Substitutions in a minibinder against gamma-glutamylcyclotransferase

The starting design is a 77-residue minibinder with three helices and an aspartate-rich tail. It lies against a mostly helical face of gamma-glutamylcyclotransferase from Vibrionaceae. All structures here are models, and the outcomes come from computed assessments of the interface, not from binding measurements.

Target sequence (possibly one domain of the protein): MFYYFAYGSCMNLASLSDTLGVDVKTHVLGLSYLNDYKLKFNYPSIDFDYHYCNIAQAPNRRVEGTLFLLPDSALEPLREREEYWEGRYDEIQIQVTCDGKTYHDVLTYQAKAVADEEIFPGERYLGLLEQGLFDAQVSEQYHTEVMRHINRLHQEYKQTQVSAGPT

Starting binder sequence: NEDADKLEKGAAKFSLFLQSFLEEAEEAAKSMSPEEAAEVKELASSILKAYRAMPMEMRALFGLFGDDDDDDDDDYS

Backbone model:
Amino acid sequence: MFYYFAYGSCMNLASLSDTLGVDVKTHVLGLSYLNDYKLKFNYPSIDFDYHYCNIAQAPNRRVEGTLFLLPDSALEPLREREEYWEGRYDEIQIQVTCDGKTYHDVLTYQAKAVADEEIFPGERYLGLLEQGLFDAQVSEQYHTEVMRHINRLHQEYKQTQVSAGPT
Amino acid sequence: NEDADKLEKGAAKFSLFLQSFLEEAEEAAKSMSPEEAAEVKELASSILKAYRAMPMEMRALFGLFGDDDDDDDDDYS
């Protein structure tokens, strides 16, 4: 068994269950907080002009997500989804607070080779992410903050698509 | 499954539309009286509560009035 903190599309219980081949709902410990980090959409897709979700250290900021207690058999499918063996996301150990308790040595994933700019993550990823926010039961304030951030990126992305034109 | 992908894209389109609408309302409230601005904030809160209570399938249905775009697939973190 190991502790895992999800802050991106892996908060989506249906999506993560499909990846791990188990019903992850029974492995949820609850809504959890990672202090001194913020979300960034700065991990470039190989195949698309989207950037995917990442965390970066940011004093006095906080990320909301889901804390899981997963069976060891879930580690390999999780690494495959995070492209760990390709060296794109690294495994890091963090500290999170869940239900007033502090958990140490919690596994999460962070991209280290990142772009300078943030780019809209695409509509499919947004759909997975927002349902993940609902599944995690994040605060209304956090949900609004994330959607405001993504909406700004979406407006910028649409400007780029107008300039590029259809091909 | 293709139907699930379409539902997720539809829900995302609605979410973006709603967020833009609420931001415009917030901006408009800056030129209102404090009483009128408070009424707009209360309405926005009620809309968000209703939105958060919607199942994804309902959110996706509202998004179907947007573009049907199938070129953004399948990279997660």
């Amino acid at each position: 068994m190991f502790y895992y903190f999800a802050y991106g599309s892996c908060m989506n219980l249906a999506s993560l269950s499909d990846t791990l081949g188990v019903d992850v709902k029974t492995h949820v410990l609850g809504l959890s907080y990672l202090n001194d980090y913020k979300l960034k959409f700065n991990y470039p897709s190989i195949d698309f002009d989207y950037h995917y979700c990442n965390i970066a250290q940011a004093p006095n900021r906080r990320v909301e997500g889901t804390l899981f207690l997963l069976p060891d058999s879930a580690l390999e499918p999780l690494r495959e989804r995070e492209e760990y063996w390709e060296g794109r996301y690294d495994e890091i150990q963090i500290q999170v607070t869940c239900d007033g308790k502090t958990y140490h040595d919690v596994l999460t994933y962070q991209a280290k080779a990142v772009a300078d700019e943030e780019i809209f993550p695409g509509e499919r990823y947004l759909g997975l992410l927002e349902q993940g926010l609902f599944d995690a039961q994040v605060s209304e304030q956090y949900h609004t903050e994330v959607m405001r951030h993504i909406n700004r990126l979406h407006q910028e992305y649409k400007q780029t698509q107008v300039s590029a034109g259809p091909t | 499954n293709e139907d699930a992908d379409k539902l997720e894209k539809g829900a995302a389109k609605f979410s973006l539309f709603l967020q833009s609408f609420l931001e415009e309302a917030e901006e408009a409230a800056k030129s209102m009286s404090p009483e009128e601005a408070a009424e707009v904030k209360e309405l926005a809160s009620s809309i968000l509560k209703a939105y958060r209570a919607m199942p994804m399938e309902m959110r996706a249905l509202f998004g179907l009035f947007g573009d049907d775009d199938d070129d953004d697939d399948d990279d997660y973190s």

The binder's first helix makes most of the contacts. Its Asp5 and Glu8 form salt bridges with target Arg124, and its Leu16 rests against target Phe120, Leu126 and His154. Binder Ser15 hydrogen-bonds to target Glu130, while binder Gln19, Ser20, Glu23 and Glu26 follow the target helix bearing Met147, Arg148 and Asn151. From the second and third helices, binder Tyr51, Arg52 and Arg59 gather around target Phe134. The tail reaches target Ser9, Tyr50, Tyr89 and Leu128.

Each candidate makes one substitution in the best design so far and is compared with it.

Candidate 1. Glu42Lys scores about level with the starting design and is not kept. Position 42 is in the binder's second helix, and neither side chain makes a lasting contact with the target. The binder moves somewhat in the model, but reversing a charge here makes no clear difference.

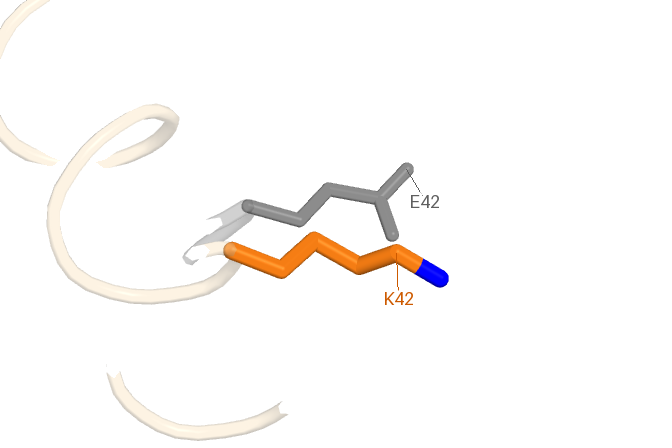
Glu42Lys, with no target residue near enough to draw; in all close-ups the old side chain is gray, the new one orange and target residues blue. Each close-up shows one of several predicted models, with close polar atoms joined by dashes; only those that persist from model to model count as bonds in the text.

Candidate 2. Arg59Tyr is strongly disfavored by the calculation. In the binder's third helix, arginine hydrogen-bonds to target Gln131 and lies against target Phe134. Tyrosine only grazes these residues, and the binder shifts. A stiff ring probably cannot reproduce the reach of arginine, which offers a long stem for packing and a polar tip for hydrogen bonding.

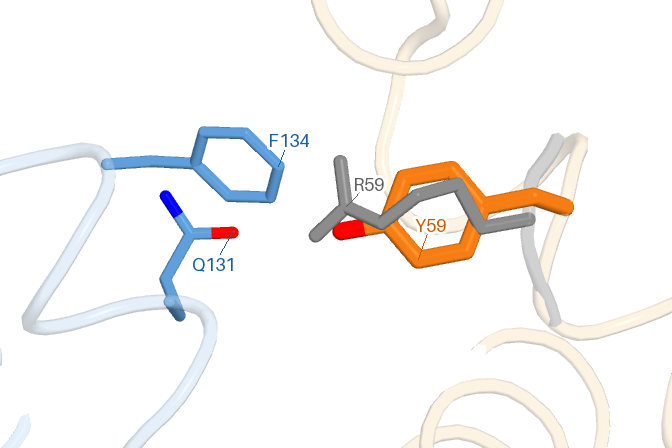
Arg59Tyr with target Gln131 and Phe134.

Candidate 3. Lys41Gln leaves the prediction essentially unchanged. Like its neighbor at 42, this second-helix residue has no persistent partner on the target before or after the substitution, so removing its charge costs no interaction. Lysine stays.

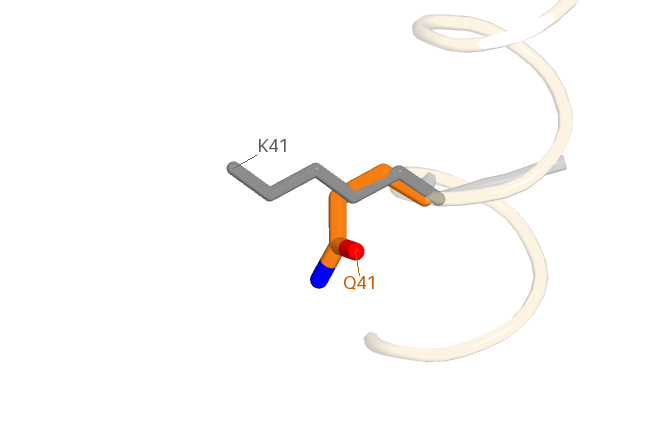
Lys41Gln, with no target residue within drawing range.

Candidate 4. For Asp75Asn, the calculation shows no real preference. This tail aspartate brushes target Tyr52, and the asparagine brushes target Phe48 and Tyr50 instead. One marginal contact is exchanged for others, and the starting design remains the best design so far.

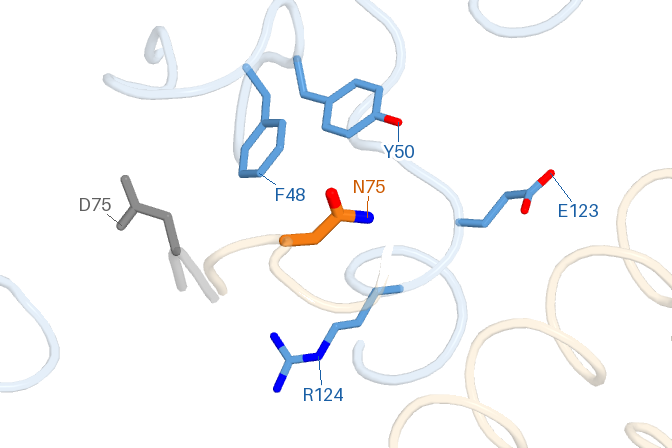
Asp75Asn with target Phe48, Tyr50, Glu123 and Arg124, the old binder laid onto the new pose.

Candidate 5. Gln19Phe scores far above the starting design. In the binder's first helix, glutamine lies against target Met147, Arg148 and Asn151. Phenylalanine keeps these neighbors and also reaches target Thr144. Although several of them are polar, their carbon-rich portions can join the methionine in supporting a flat, nonpolar ring, which likely explains the gain. Elsewhere, binder Tyr51 now touches and hydrogen-bonds to target His143. Binder Ser20 loses its hydrogen bond to target Asn151, and binder Lys9 and Arg52 lose contact with target Glu123 and Phe134, respectively. The Phe19 design becomes the best design so far.

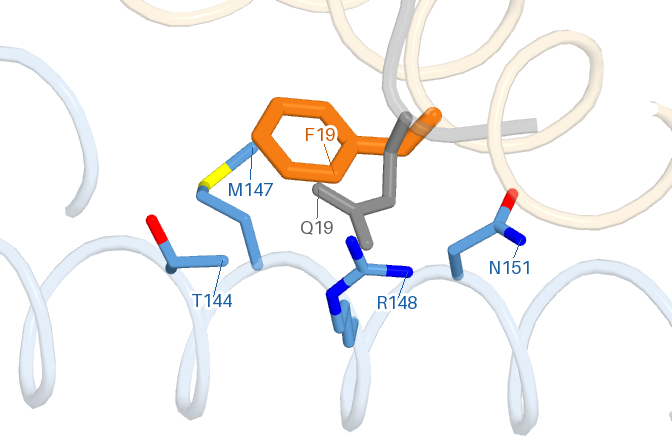
Gln19Phe with target Thr144, Met147, Arg148 and Asn151.

Candidate 6. Ser15Ala is neither favored nor disfavored. Removing this first-helix hydroxyl removes a hydrogen bond to target Glu130, and alanine makes only glancing contact with that residue and target Met147. The binder resettles: its Phe19 trades target Asn151 for His143, its Leu48 meets target Glu140, and its Glu23 and Tyr51 lose hydrogen bonds to target Asn151 and His143, respectively. The serine's bond appears dispensable, or else the new contacts make up for it. Serine is retained.

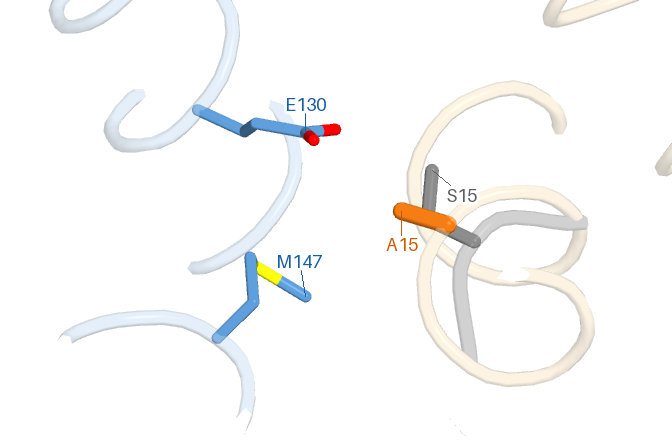
Ser15Ala with target Glu130 and Met147.

Candidate 7. Glu23Arg scores below the best design so far and is dropped. Glutamate, late in the binder's first helix, hydrogen-bonds to target Asn151. With arginine, the binder is modelled in a different placement, where the new side chain bonds to the backbone of target Phe134 and lies against Phe134 and Gln137. A positive charge may be unwelcome near target Arg148 in the original arrangement, though so large a move makes the cause hard to isolate.

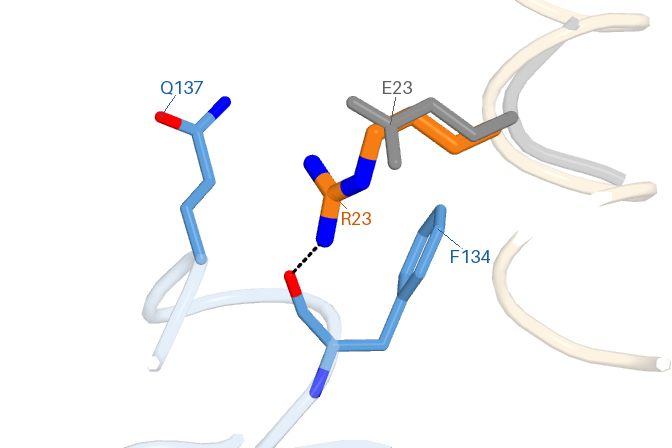
Glu23Arg with target Phe134 and Gln137, the old binder laid onto the new pose.

Candidate 8. Ser15Lys falls far below the best design so far. The binder's serine hydrogen-bonds to target Glu130, so a lysine might seem well placed for a salt bridge, but the calculation cannot position this variant reliably and there are no new contacts to interpret. Since alanine is tolerated, the lost hydroxyl is an unlikely explanation. More plausibly, a long, charged side chain does not fit between the helices. Serine stays.

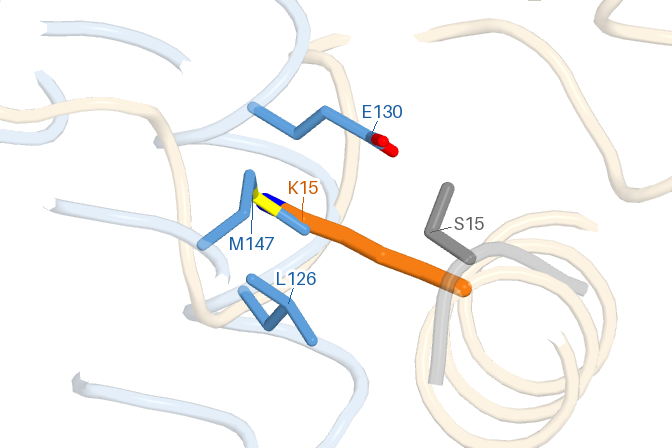
Ser15Lys laid onto the earlier design's pose, with target Leu126, Glu130 and Met147.

Candidate 9. Asp75Glu scores on a par with the best design so far. In the Phe19 design, this tail aspartate has no stable contact with the target, and lengthening it by a methylene group does not supply one. The substitution is not carried forward.

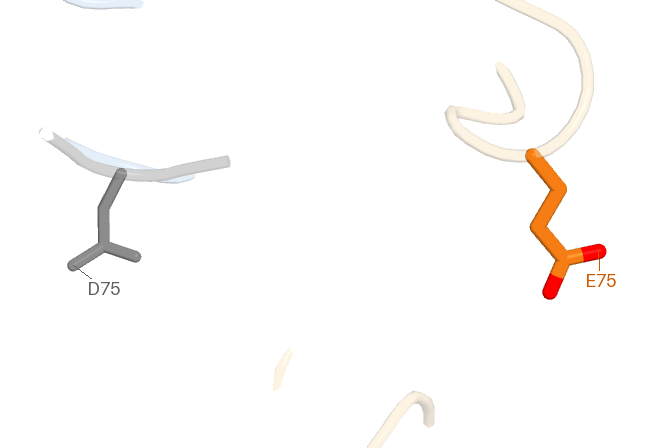
Asp75Glu, the old binder laid onto the new pose, with no target residue near enough to draw.

Candidate 10. Tyr76Lys makes no appreciable difference to the prediction. In the best design so far, this tail tyrosine rests against target Tyr52, whereas lysine finds no lasting partner. Binder Lys9 regains contact with target Glu123, and binder Glu8 loses contact with target Leu128. The aromatic contact in the tail seems to contribute little, although tyrosine remains in the design.

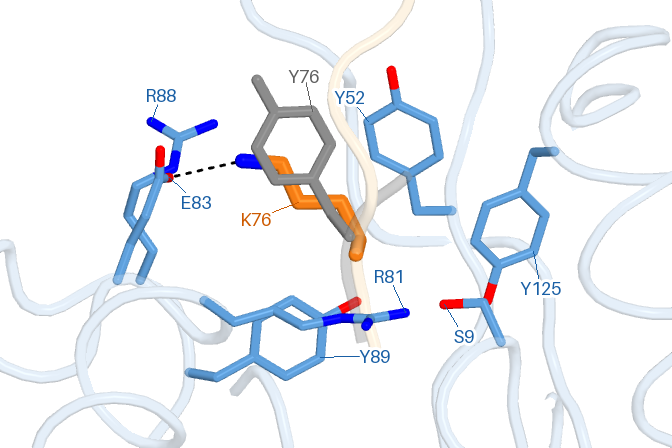
Tyr76Lys with target Ser9, Tyr52, Arg81, Glu83, Arg88, Tyr89 and Tyr125.

Candidate 11. The calculation disfavors Arg59Phe. In the Phe19 design, the binder's arginine forms a salt bridge with target Glu130 as well as bonding to Gln131 and lying against Phe134. Phenylalanine preserves only the Phe134 contact, and a new hydrogen bond from binder Arg52 to the backbone of target Val138 does not make up the difference. Together with the tyrosine result, this suggests that the site needs arginine's charged, hydrogen-bonding tip as well as packing. Arginine is kept.

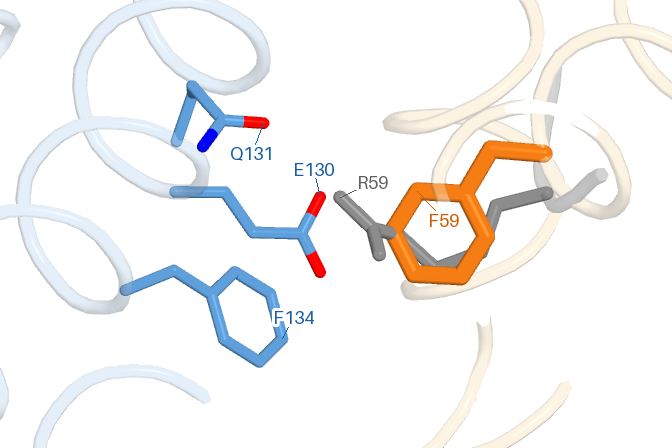
Arg59Phe with target Glu130, Gln131 and Phe134.

Candidate 12. Tyr51Glu is heavily disfavored. From the binder's second helix, tyrosine hydrogen-bonds to target Glu130 and His143 and fits against both of them and Phe134. Glutamate retains only the Phe134 contact and brings its negative charge close to Glu130. The binder shifts, recovering some peripheral contacts, including the bond from its Ser20 to target Asn151. Charge repulsion and the loss of the ring and its hydrogen bonds probably all contribute, but this candidate cannot separate them. Tyrosine stays.

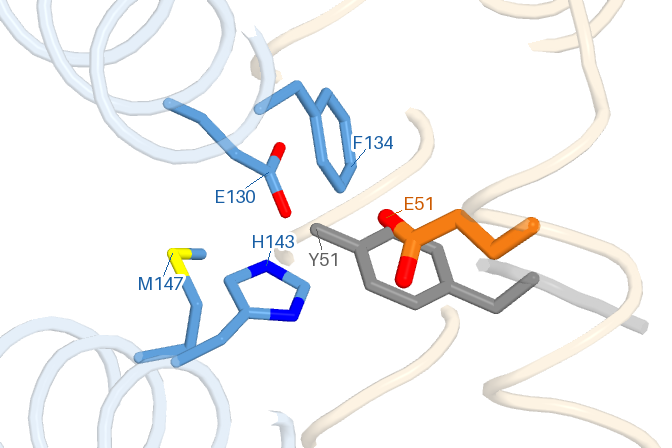
Tyr51Glu with target Glu130, Phe134, His143 and Met147.

Candidate 13. Asp71Ser comes out about even with the best design so far and is not adopted. Neither residue at this tail position holds a contact with the target. As with Tyr76Lys, binder Lys9 picks up target Glu123 while binder Glu8 lets go of target Leu128, with no evident net effect.

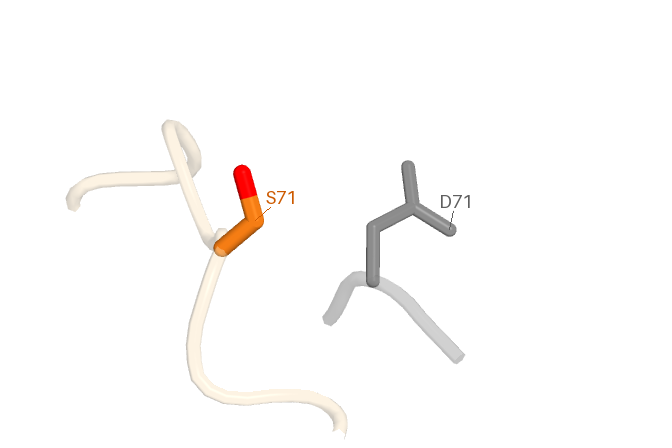
Asp71Ser, the old binder laid onto the new pose, with no target residue within drawing range.

Candidate 14. Asp75Gly scores much the same as the best design so far. The tail aspartate has no regular partner, and glycine, which allows a more flexible backbone, just skims target Ser9, Tyr52 and Tyr125. Binder Asp74 gains a salt bridge with target Arg124, and binder Ser77 a hydrogen bond involving the backbone with target Glu82, while binder Glu8 loses target Leu128. The tail can apparently rearrange without changing predicted binding. Aspartate remains.

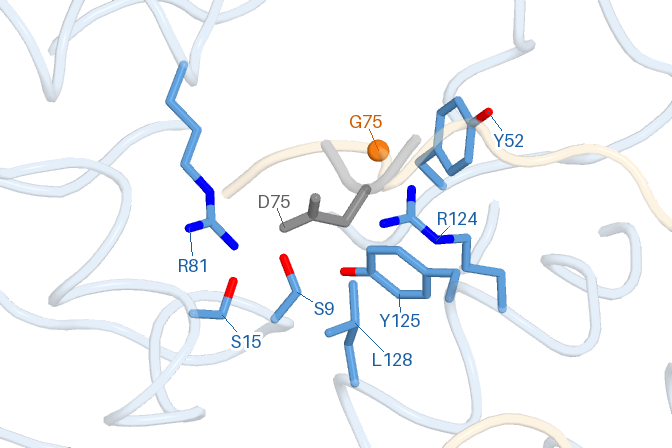
Asp75Gly with target Ser9, Ser15, Tyr52, Arg81, Arg124, Tyr125 and Leu128.

Candidate 15. Glu8Tyr is favored by the calculation. In the Phe19 design, this first-helix glutamate no longer pairs with target Arg124, but hydrogen-bonds to target Asn12 and lies over Gly127 and Leu128. Tyrosine has the same partners, so their identities alone do not explain the gain. A ring may cover the exposed glycine backbone and the leucine better than a charged side chain does, while still offering a hydrogen bond. Along the same helix, binder Lys9 regains target Glu123, and binder Ser20 bonds to target Asn151 and Gln155. Tyr8 joins Phe19 in the best design so far.

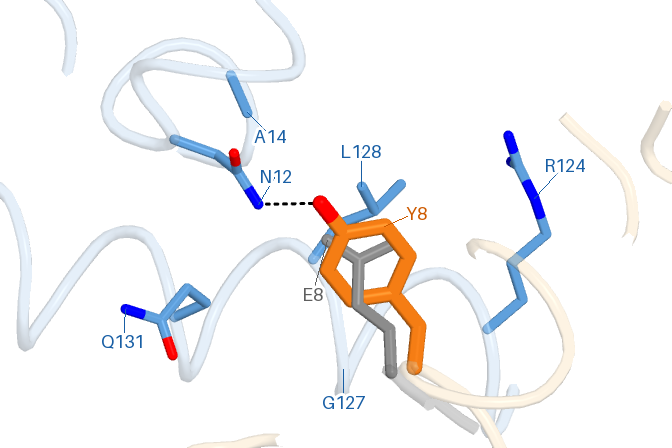
Glu8Tyr with target Asn12, Ala14, Arg124, Gly127, Leu128 and Gln131.

Candidate 16. Ala11Ser scores neither above nor below the best design so far by any clear margin. The first-helix alanine only just reaches target Glu130, while serine hydrogen-bonds to it. An approach between the like charges of binder Asp71 and target Glu123 also disappears. The extra bond may add little because binder Ser15, Tyr51 and Arg59 already engage Glu130. Alanine is retained.

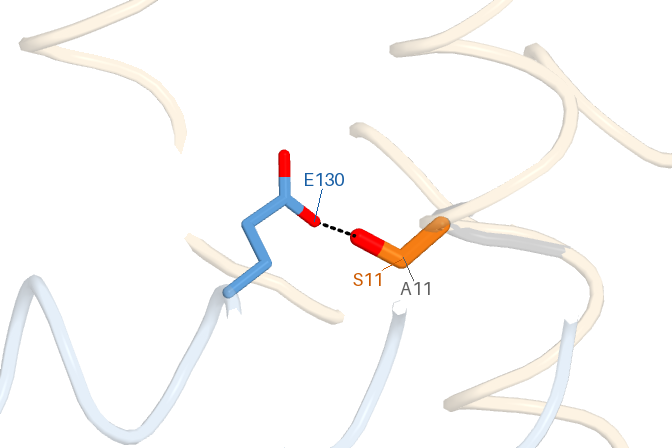
Ala11Ser with target Glu130.

Candidate 17. With Asp5Asn, the prediction holds steady. Near the start of the binder's first helix, aspartate lies against target Arg124 and forms a salt bridge with it. Asparagine keeps the contact but loses the charge pairing, and binder Asp71 again moves away from target Glu123. The salt bridge may be worth little at the edge of the interface, where water can compete for it, or the relieved repulsion may offset its loss. The substitution is not kept.

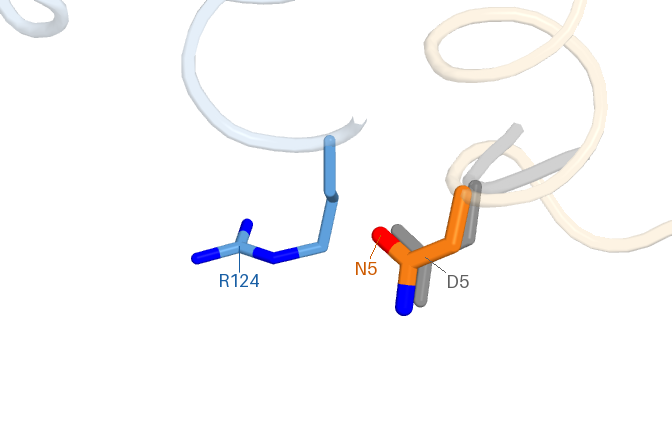
Asp5Asn with target Arg124.

The best design overall is candidate 15, which carries Gln19Phe and Glu8Tyr. It scores far above the starting design, and its interface is predicted with confidence.

Final binder sequence: NEDADKLYKGAAKFSLFLFSFLEEAEEAAKSMSPEEAAEVKELASSILKAYRAMPMEMRALFGLFGDDDDDDDDDYS

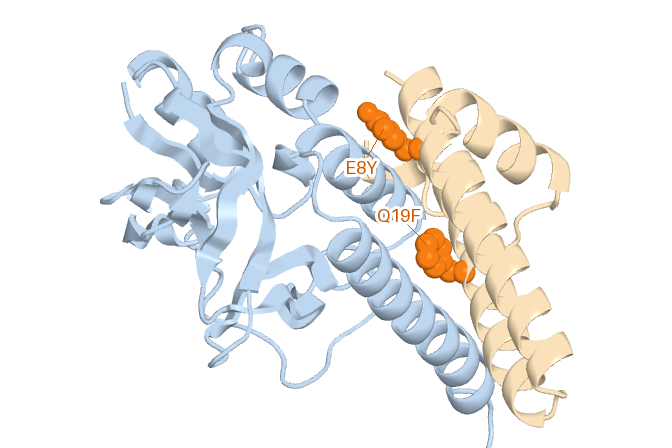
The whole final complex, with the target pale blue, the binder pale orange and the side chains that differ from the start as orange spheres.

Against this target, the predictions favor aromatic residues at two sites on the binder's first helix. Phenylalanine at 19, lying on target Thr144, Met147, Arg148 and Asn151, gives the larger gain. Tyrosine at 8 adds to it, covering target Gly127 and Leu128 and bonding to Asn12. Between them, binder Leu16 supplies nonpolar contact with target Phe120, Leu126 and His154, although its importance is untested.

Around target Glu130 and Phe134, the predictions favor side chains that combine packing with polar bonds: tyrosine at binder position 51, which also reaches target His143, and arginine at 59, which also reaches target Gln131. Binder position 15 appears to need a small residue such as serine or alanine, and glutamate at 23 suits the site beside target Asn151. The substitutions to avoid are an aromatic ring at 59, glutamate at 51, lysine at 15 and arginine at 23. Changes tried at binder positions 5, 11, 41 and 42, and at 71, 75 and 76 in the tail, leave predicted binding about the same, even when they add or remove a hydrogen bond or salt bridge.